# Substitutions in a nanobody against a response regulator receiver domain

This site on a response regulator receiver domain from Thermodesulfobacteriota mixes hydrophobic side chains with charged groups and exposed backbone, across helices and adjoining loops. A binder has to cover the nonpolar surface while leaving polar groups either paired or in water.

Target sequence: MNKSIRVLVVDDEDRFRENIVRILNDCGLEAEGAEDGEQALNLVKEYEFDVILLDMKMPGLSGEGTLRSMRSTGIDAEVVVLTGHASVSGALSMMELGAFDYLLKPASVSEMLRKVKLAGEKKRQRNKRSASRNMKSDMD

Starting nanobody: EVQLVESGGGLVQAGGSLRLSCVASGITISDLVLAWYRQPPGNERDWVATIFDDWTNYADSVKGRFTVSRDNAKNTLYLQMNSLEPEDTATYYCWDFDNMIWGQGTLVTVSS

Computed backbone of the complex, before any changes:
Amino acid sequence: MNKSIRVLVVDDEDRFRENIVRILNDCGLEAEGAEDGEQALNLVKEYEFDVILLDMKMPGLSGEGTLRSMRSTGIDAEVVVLTGHASVSGALSMMELGAFDYLLKPASVSEMLRKVKLAGEKKRQRNKRSASRNMKSDMD
Amino acid sequence: EVQLVESGGGLVQAGGSLRLSCVASGITISDLVLAWYRQPPGNERDWVATIFDDWTNYADSVKGRFTVSRDNAKNTLYLQMNSLEPEDTATYYCWDFDNMIWGQGTLVTVSS
Repeated sequence: MNKSIRVLVVDDEDRFRENIVRILNDCGLEAEGAEDGEQALNLVKEYEFDVILLDMKMPGLSGEGTLRSMRSTGIDAEVVVLTGHASVSGALSMMELGAFDYLLKPASVSEMLRKVKLAGEKKRQRNKRSASRNMKSDMD
Repeated sequence: EVQLVESGGGLVQAGGSLRLSCVASGITISDLVLAWYRQPPGNERDWVATIFDDWTNYADSVKGRFTVSRDNAKNTLYLQMNSLEPEDTATYYCWDFDNMIWGQGTLVTVSS
């Protein structure tokens, strides 16, 4: 049974965020948006996501601040950083914080979906190992 | 110039099958995110299926009945539609997410 990859899109630009969410949903994923880091943190506490597309530059809590908070509270969703050309060094710093990868804005849909697919597969492989251990335990 | 041209639509009885084609020109489809949408009469376009690399996804209403595929040598996207129902009646469009190009559409009518 195929389960859709669940994606959170965190970006303060309403039209960009809403367009990406629509595109991902039209690709068969389960996507929703957060307009800032605080909203993103609230959502990941309530719902499990496989992949988070996280904008680097946001007013208030930054993309880096958001990622640090997620990791400190044990959120294990894979993070793909969205960055502008001038912010690539910041995106590389977030790789050291455990981000899965980054995308330069503007990215084509195929570039974005490739990163989301790879990140989602990594998260799903982690879940499969957990499910396998549970099945072996249940069979005892 | 990027163009998508659909074909293969027509009239078919419920329970029947059709295969739609979408031939692309001006681009190579192998690395693109491509989709089928459909527009039932008097309604908005609805997503049907998406293909990207070896990854395919389907709307719940068509899972198990429709299969999206592509032939890179012919630069063609396909939609195999089996067990057709009257609710599948629509104009079917192919869509290129990267170039934001629609095809012209091909009409599928499913009669009881």

Numbering runs sequentially along each chain rather than following an antibody scheme, and residues belong to the binder unless marked as the target's. Every structure and every shift in binding here comes from computation, not experiment.

## Design 1: V to A at position 33, F to W at position 52

V33 in CDR1 rests against target V109, S110 and L113, and F52 in CDR2 against target S110, L113 and R114. The pair outperforms the start in silico and becomes the running best.

The A33 backbone hydrogen-bonds to target S110, while W52 bonds to the target C27 backbone and meets target L113 and K117. N57 gains bonds to the target backbone as framework contacts thin. The new polar contacts may explain the gain, but neither substitution is isolated.

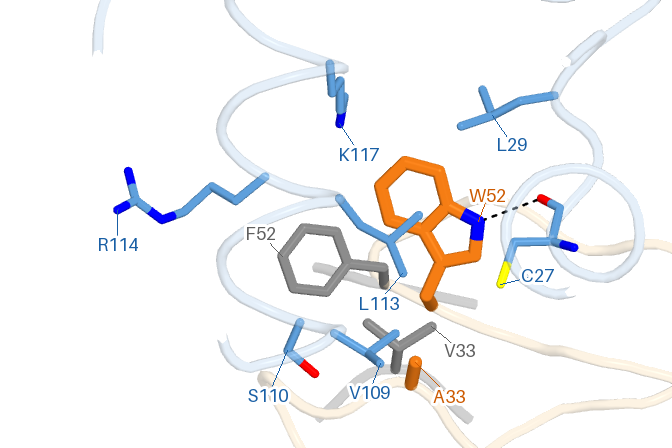
V to A at position 33 and F to W at position 52 near target C27, S110 and L113, with old side chains gray, new ones orange and target residues blue. Each close-up shows one of several predicted models, with close polar atoms joined by dashes; only those that persist from model to model count as bonds in the text.

## Design 2: D to G at position 54, N to R at position 57

In CDR2, D54 forms a salt bridge with target K117, and N57 bonds to the backbone of target N25 and D26. The predicted effect is strongly negative.

G54 has no stable contact, and R57 bonds to the target G28 backbone instead. That bond probably cannot repay the lost charge pair and asparagine bonds.

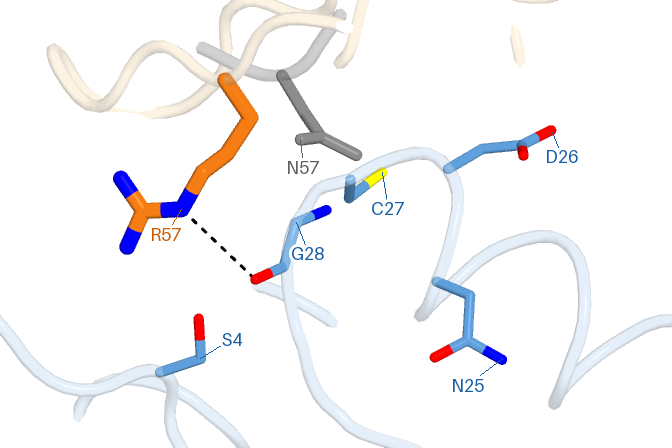
N to R at position 57, with target N25, D26, C27 and G28.

## Design 3: L to V at position 32, D to T at position 54

L32 in CDR1 only grazes target S110, while D54 pairs with target K117. This design underperforms the running best in silico.

V32 remains marginal, and T54 merely brushes the lysine, so the missing negative charge is the likelier cause.

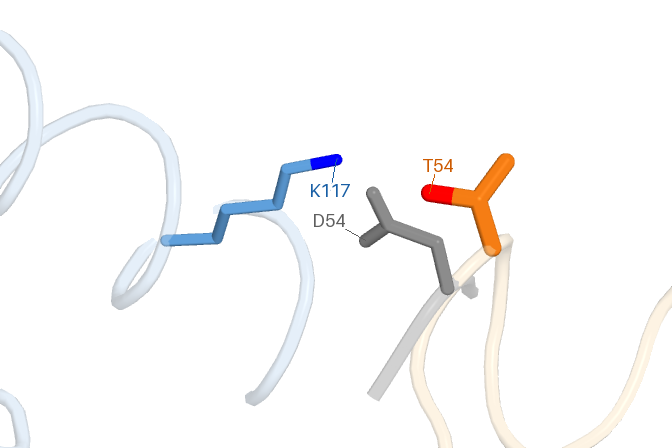
D to T at position 54, beside target K117.

## Design 4: F to Y at position 97, M to E at position 100

In CDR3, F97 lies against target I23 and V109, and M100 has no lasting contact. The pair is predicted to be beneficial, and both substitutions carry forward.

Y97 keeps the ring's contacts and adds packing and a hydrogen bond with target D26, although T50 and W52 lose bonds to the target backbone. E100 stays off the interface. A hydroxyl meeting a carboxylate is a plausible source of the gain, though E100 may contribute.

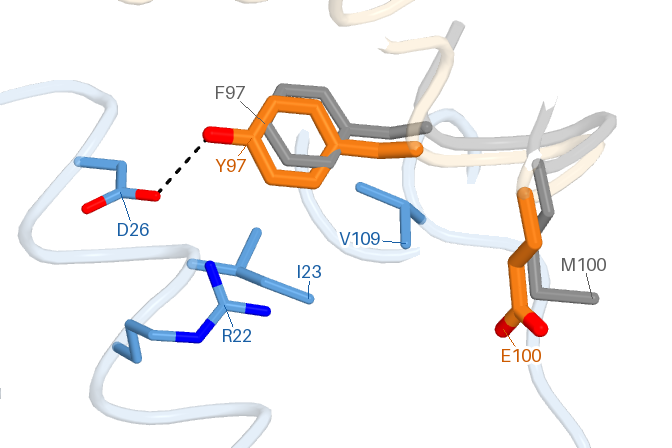
F to Y at position 97 and M to E at position 100, with target I23, D26 and V109.

## Design 5: W to N at position 55, N to F at position 57

W55 in CDR2 covers target I5, L29 and K117, and N57 bonds to the target N25 backbone. The result is far inferior by the score.

N55 loses steady contact, and F57 touches target C27 and G28 without a hydrogen bond. Uncovering the hydrophobic patch and dropping the bond probably both cost.

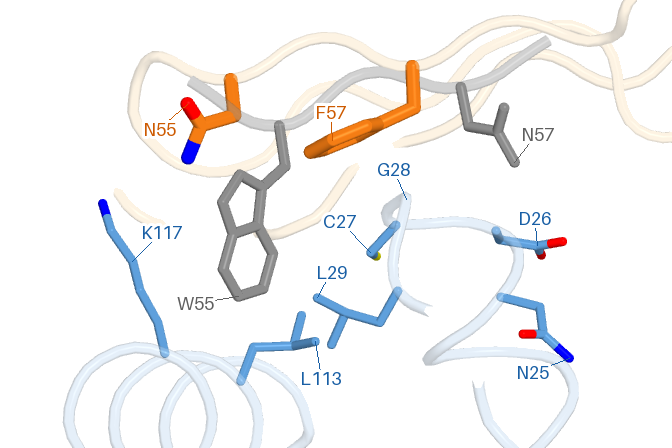
W to N at position 55 and N to F at position 57, with target N25, G28, L29 and K117.

## Design 6: T to K at position 50, W to Y at position 52

T50 in CDR2 sits against target D26 and C27, and W52 against target L113, R114 and K117. Together the substitutions are predicted to be strongly deleterious.

The complex cannot be modelled reliably, so contacts offer no explanation. Lysine may simply be too long for the threonine's space.

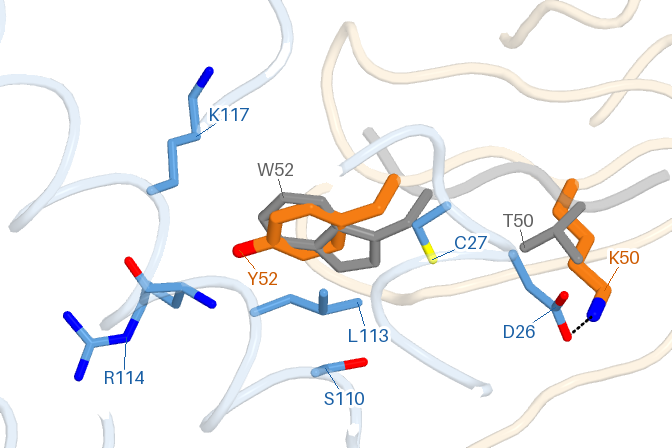
T to K at position 50 and W to Y at position 52, with target D26, C27, L113 and R114.

## Design 7: D to L at position 54, Y to P at position 97

D54 pairs with target K117, while Y97 contacts target I23, D26 and V109. In silico, this design underperforms by a wide margin.

No dependable binding geometry emerges. On chemical grounds, leucine cannot form the salt bridge, and proline removes the aromatic ring and may distort CDR3.

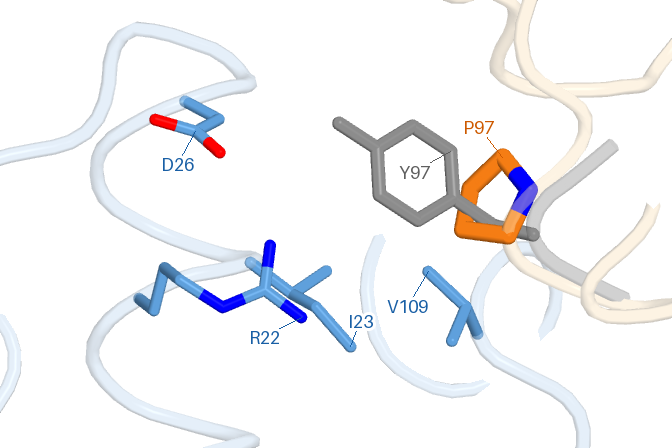
Y to P at position 97, with target I23, D26 and V109.

## Design 8: W to L at position 52, T to I at position 56

W52 lies along target L113, R114 and K117, and T56 in CDR2 skims target C27. The predicted effect is negative.

L52 retains target L113 and R114, I56 makes no stable contact, and D53 loses a salt bridge with target K117. Leucine may fit this helix face less well than a flat ring.

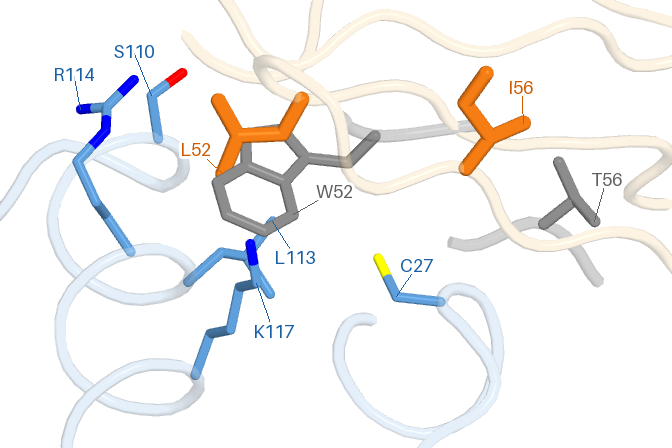
W to L at position 52 and T to I at position 56, with target C27, L113, R114 and K117.

## Design 9: L to V at position 32, T to Y at position 50

L32 hardly reaches target S110, whereas T50 sits against target D26 and C27. By the score, the design is markedly inferior.

V32 stays peripheral. Y50 contacts target C27 and L113 but leaves target D26, and D98 loses its packing against target V109. The bulky ring probably shifts the interface.

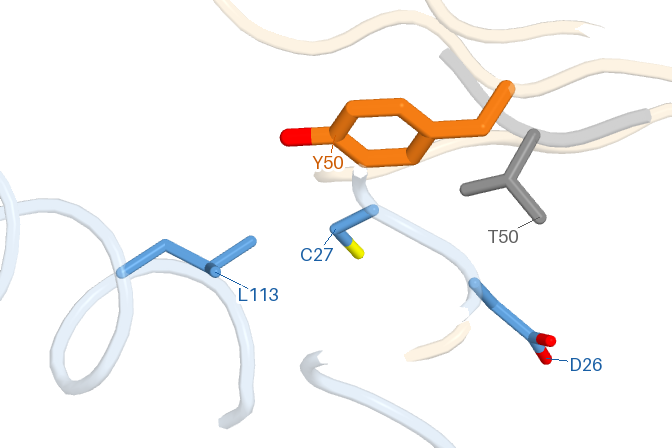
T to Y at position 50, with target D26, C27 and L113.

## Design 10: D to E at position 31, D to G at position 54

The backbone of D31 in CDR1 bonds to target S110, and D54 pairs with target K117. The combination is predicted to be deleterious.

E31 only grazes target S110, and G54 loses contact. Either loss could matter, though every design lacking D54 has scored lower.

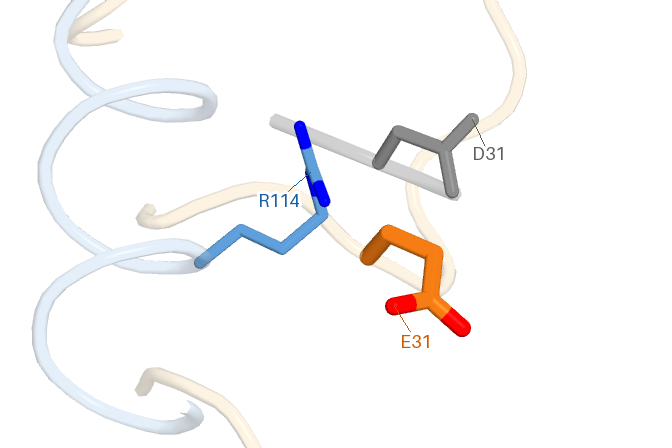
D to E at position 31, with target R114.

## Design 11: T to W at position 50, Y to W at position 97

T50 and Y97 both touch target D26, the tyrosine through a hydrogen bond as well. The predicted effect is large and negative.

The binder's placement is too uncertain to read contacts from. Two indoles may overcrowd this region.

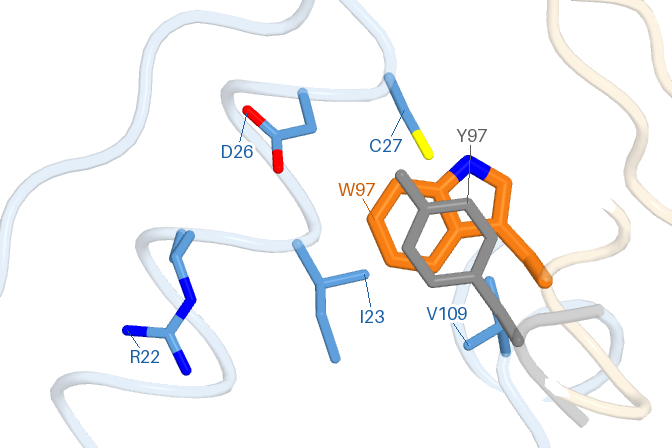
Y to W at position 97, with target I23, D26, C27 and V109.

## Design 12: D to L at position 31, N to E at position 57

D31 bonds through its backbone to target S110, and N57 bonds to the target N25 backbone beside target G28. This design heavily underperforms in silico.

Both bonds disappear, leaving L31 brushing target S110 and E57 against target C27. Glutamate lacks asparagine's donor group and is probably a poor neighbor for backbone carbonyls.

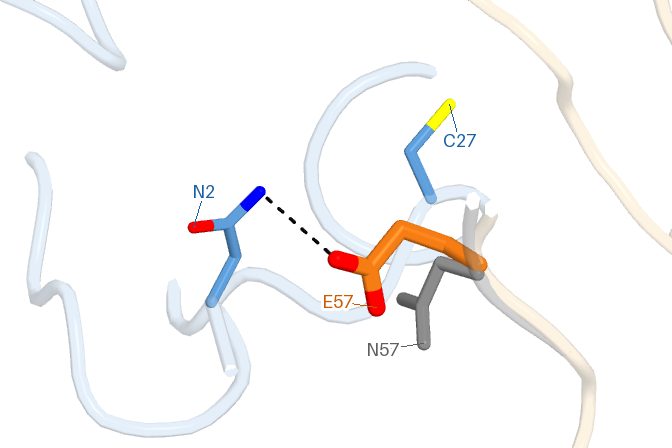
N to E at position 57, with target N2 and C27 and the old binder overlaid on the new pose.

## Design 13: W to M at position 52, N to T at position 57

W52 spans target L113, R114 and K117, while N57 bonds to the target N25 backbone. The pair is far inferior by the score.

M52 keeps the same partners, and T57 bonds to the target C27 backbone. Elsewhere, D53 loses its salt bridge and T50 leaves target D26, but other contacts form. These exchanges do not readily explain so large a drop.

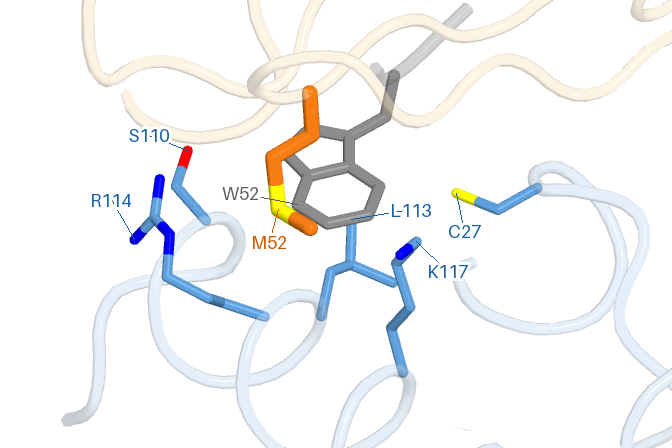
W to M at position 52, with target L113, R114 and K117.

## Design 14: T to V at position 56, D to L at position 98

T56 skims target C27. D98 in CDR3 bonds to the backbone of target V109 and S110 and to that serine's side chain. The change is predicted to be severely deleterious.

No trustworthy arrangement of the complex results. Aspartate suits the exposed amides at the start of a helix, and leucine cannot accept their hydrogen bonds, making position 98 the likelier cause.

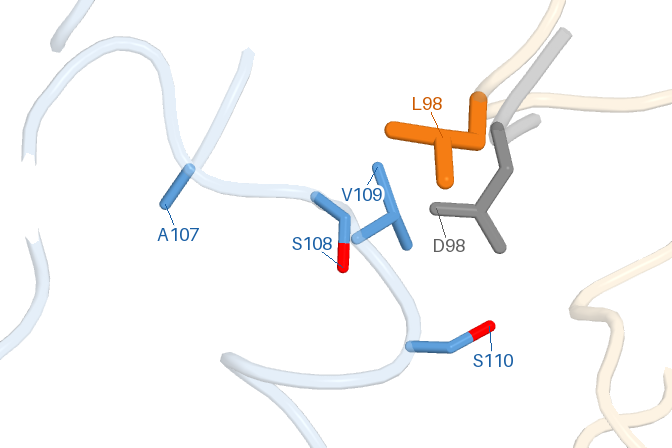
D to L at position 98, with target S108, V109 and S110 and the variant overlaid on the earlier design's pose.

## Design 15: W to F at position 52, T to I at position 56

W52 contacts target L113, R114 and K117, and T56 lightly touches target C27. The design is superior by the score and becomes the running best.

F52 rests on target S110, L113 and R114, I56 remains marginal, and W55 extends to target C27 and V116. Design 8 differs only in having L52, so phenylalanine is favored over leucine here. A compact ring may cover the helix while letting W55 settle more fully.

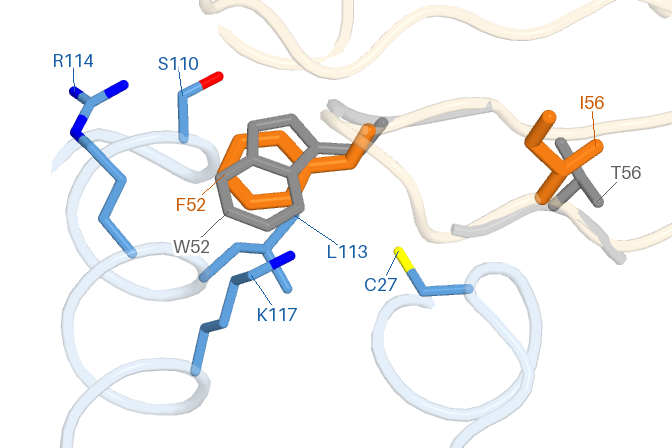
W to F at position 52 and T to I at position 56, with target C27, S110, L113 and R114.

## The final design and what the target favors

Design 15 is the overall best and far outperforms the start in silico. It carries A33, I56, Y97 and E100, with position 52 back at phenylalanine.

Final sequence: EVQLVESGGGLVQAGGSLRLSCVASGITISDLALAWYRQPPGNERDWVATIFDDWINYADSVKGRFTVSRDNAKNTLYLQMNSLEPEDTATYYCWDYDNEIWGQGTLVTVSS

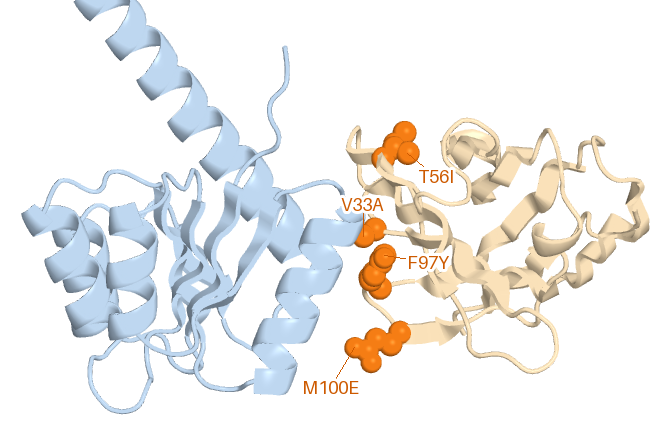
The final complex, with the target pale blue, the binder pale orange and side chains that differ from the start as orange spheres.

The predictions favor an interface carried by CDR2 and CDR3, though paired substitutions leave most individual preferences inferred. Aromatic rings cover the nonpolar surface: F52 on the helix around target L113, W55 over target I5, L29 and V116, and Y97 on target I23 and V109 with a bond to target D26. Short polar side chains supply the anchors: D53 and D54 against target K117, N57 at the backbone of target N25 and D26, and D98 at target V109 and S110.

Small residues at positions 33 and 50 accompany the best predicted binding. The predictions argue against bulk at position 50, nonaromatic residues at 52, 55 or 97, replacing N57, and removing the carboxylate at 54 or 98.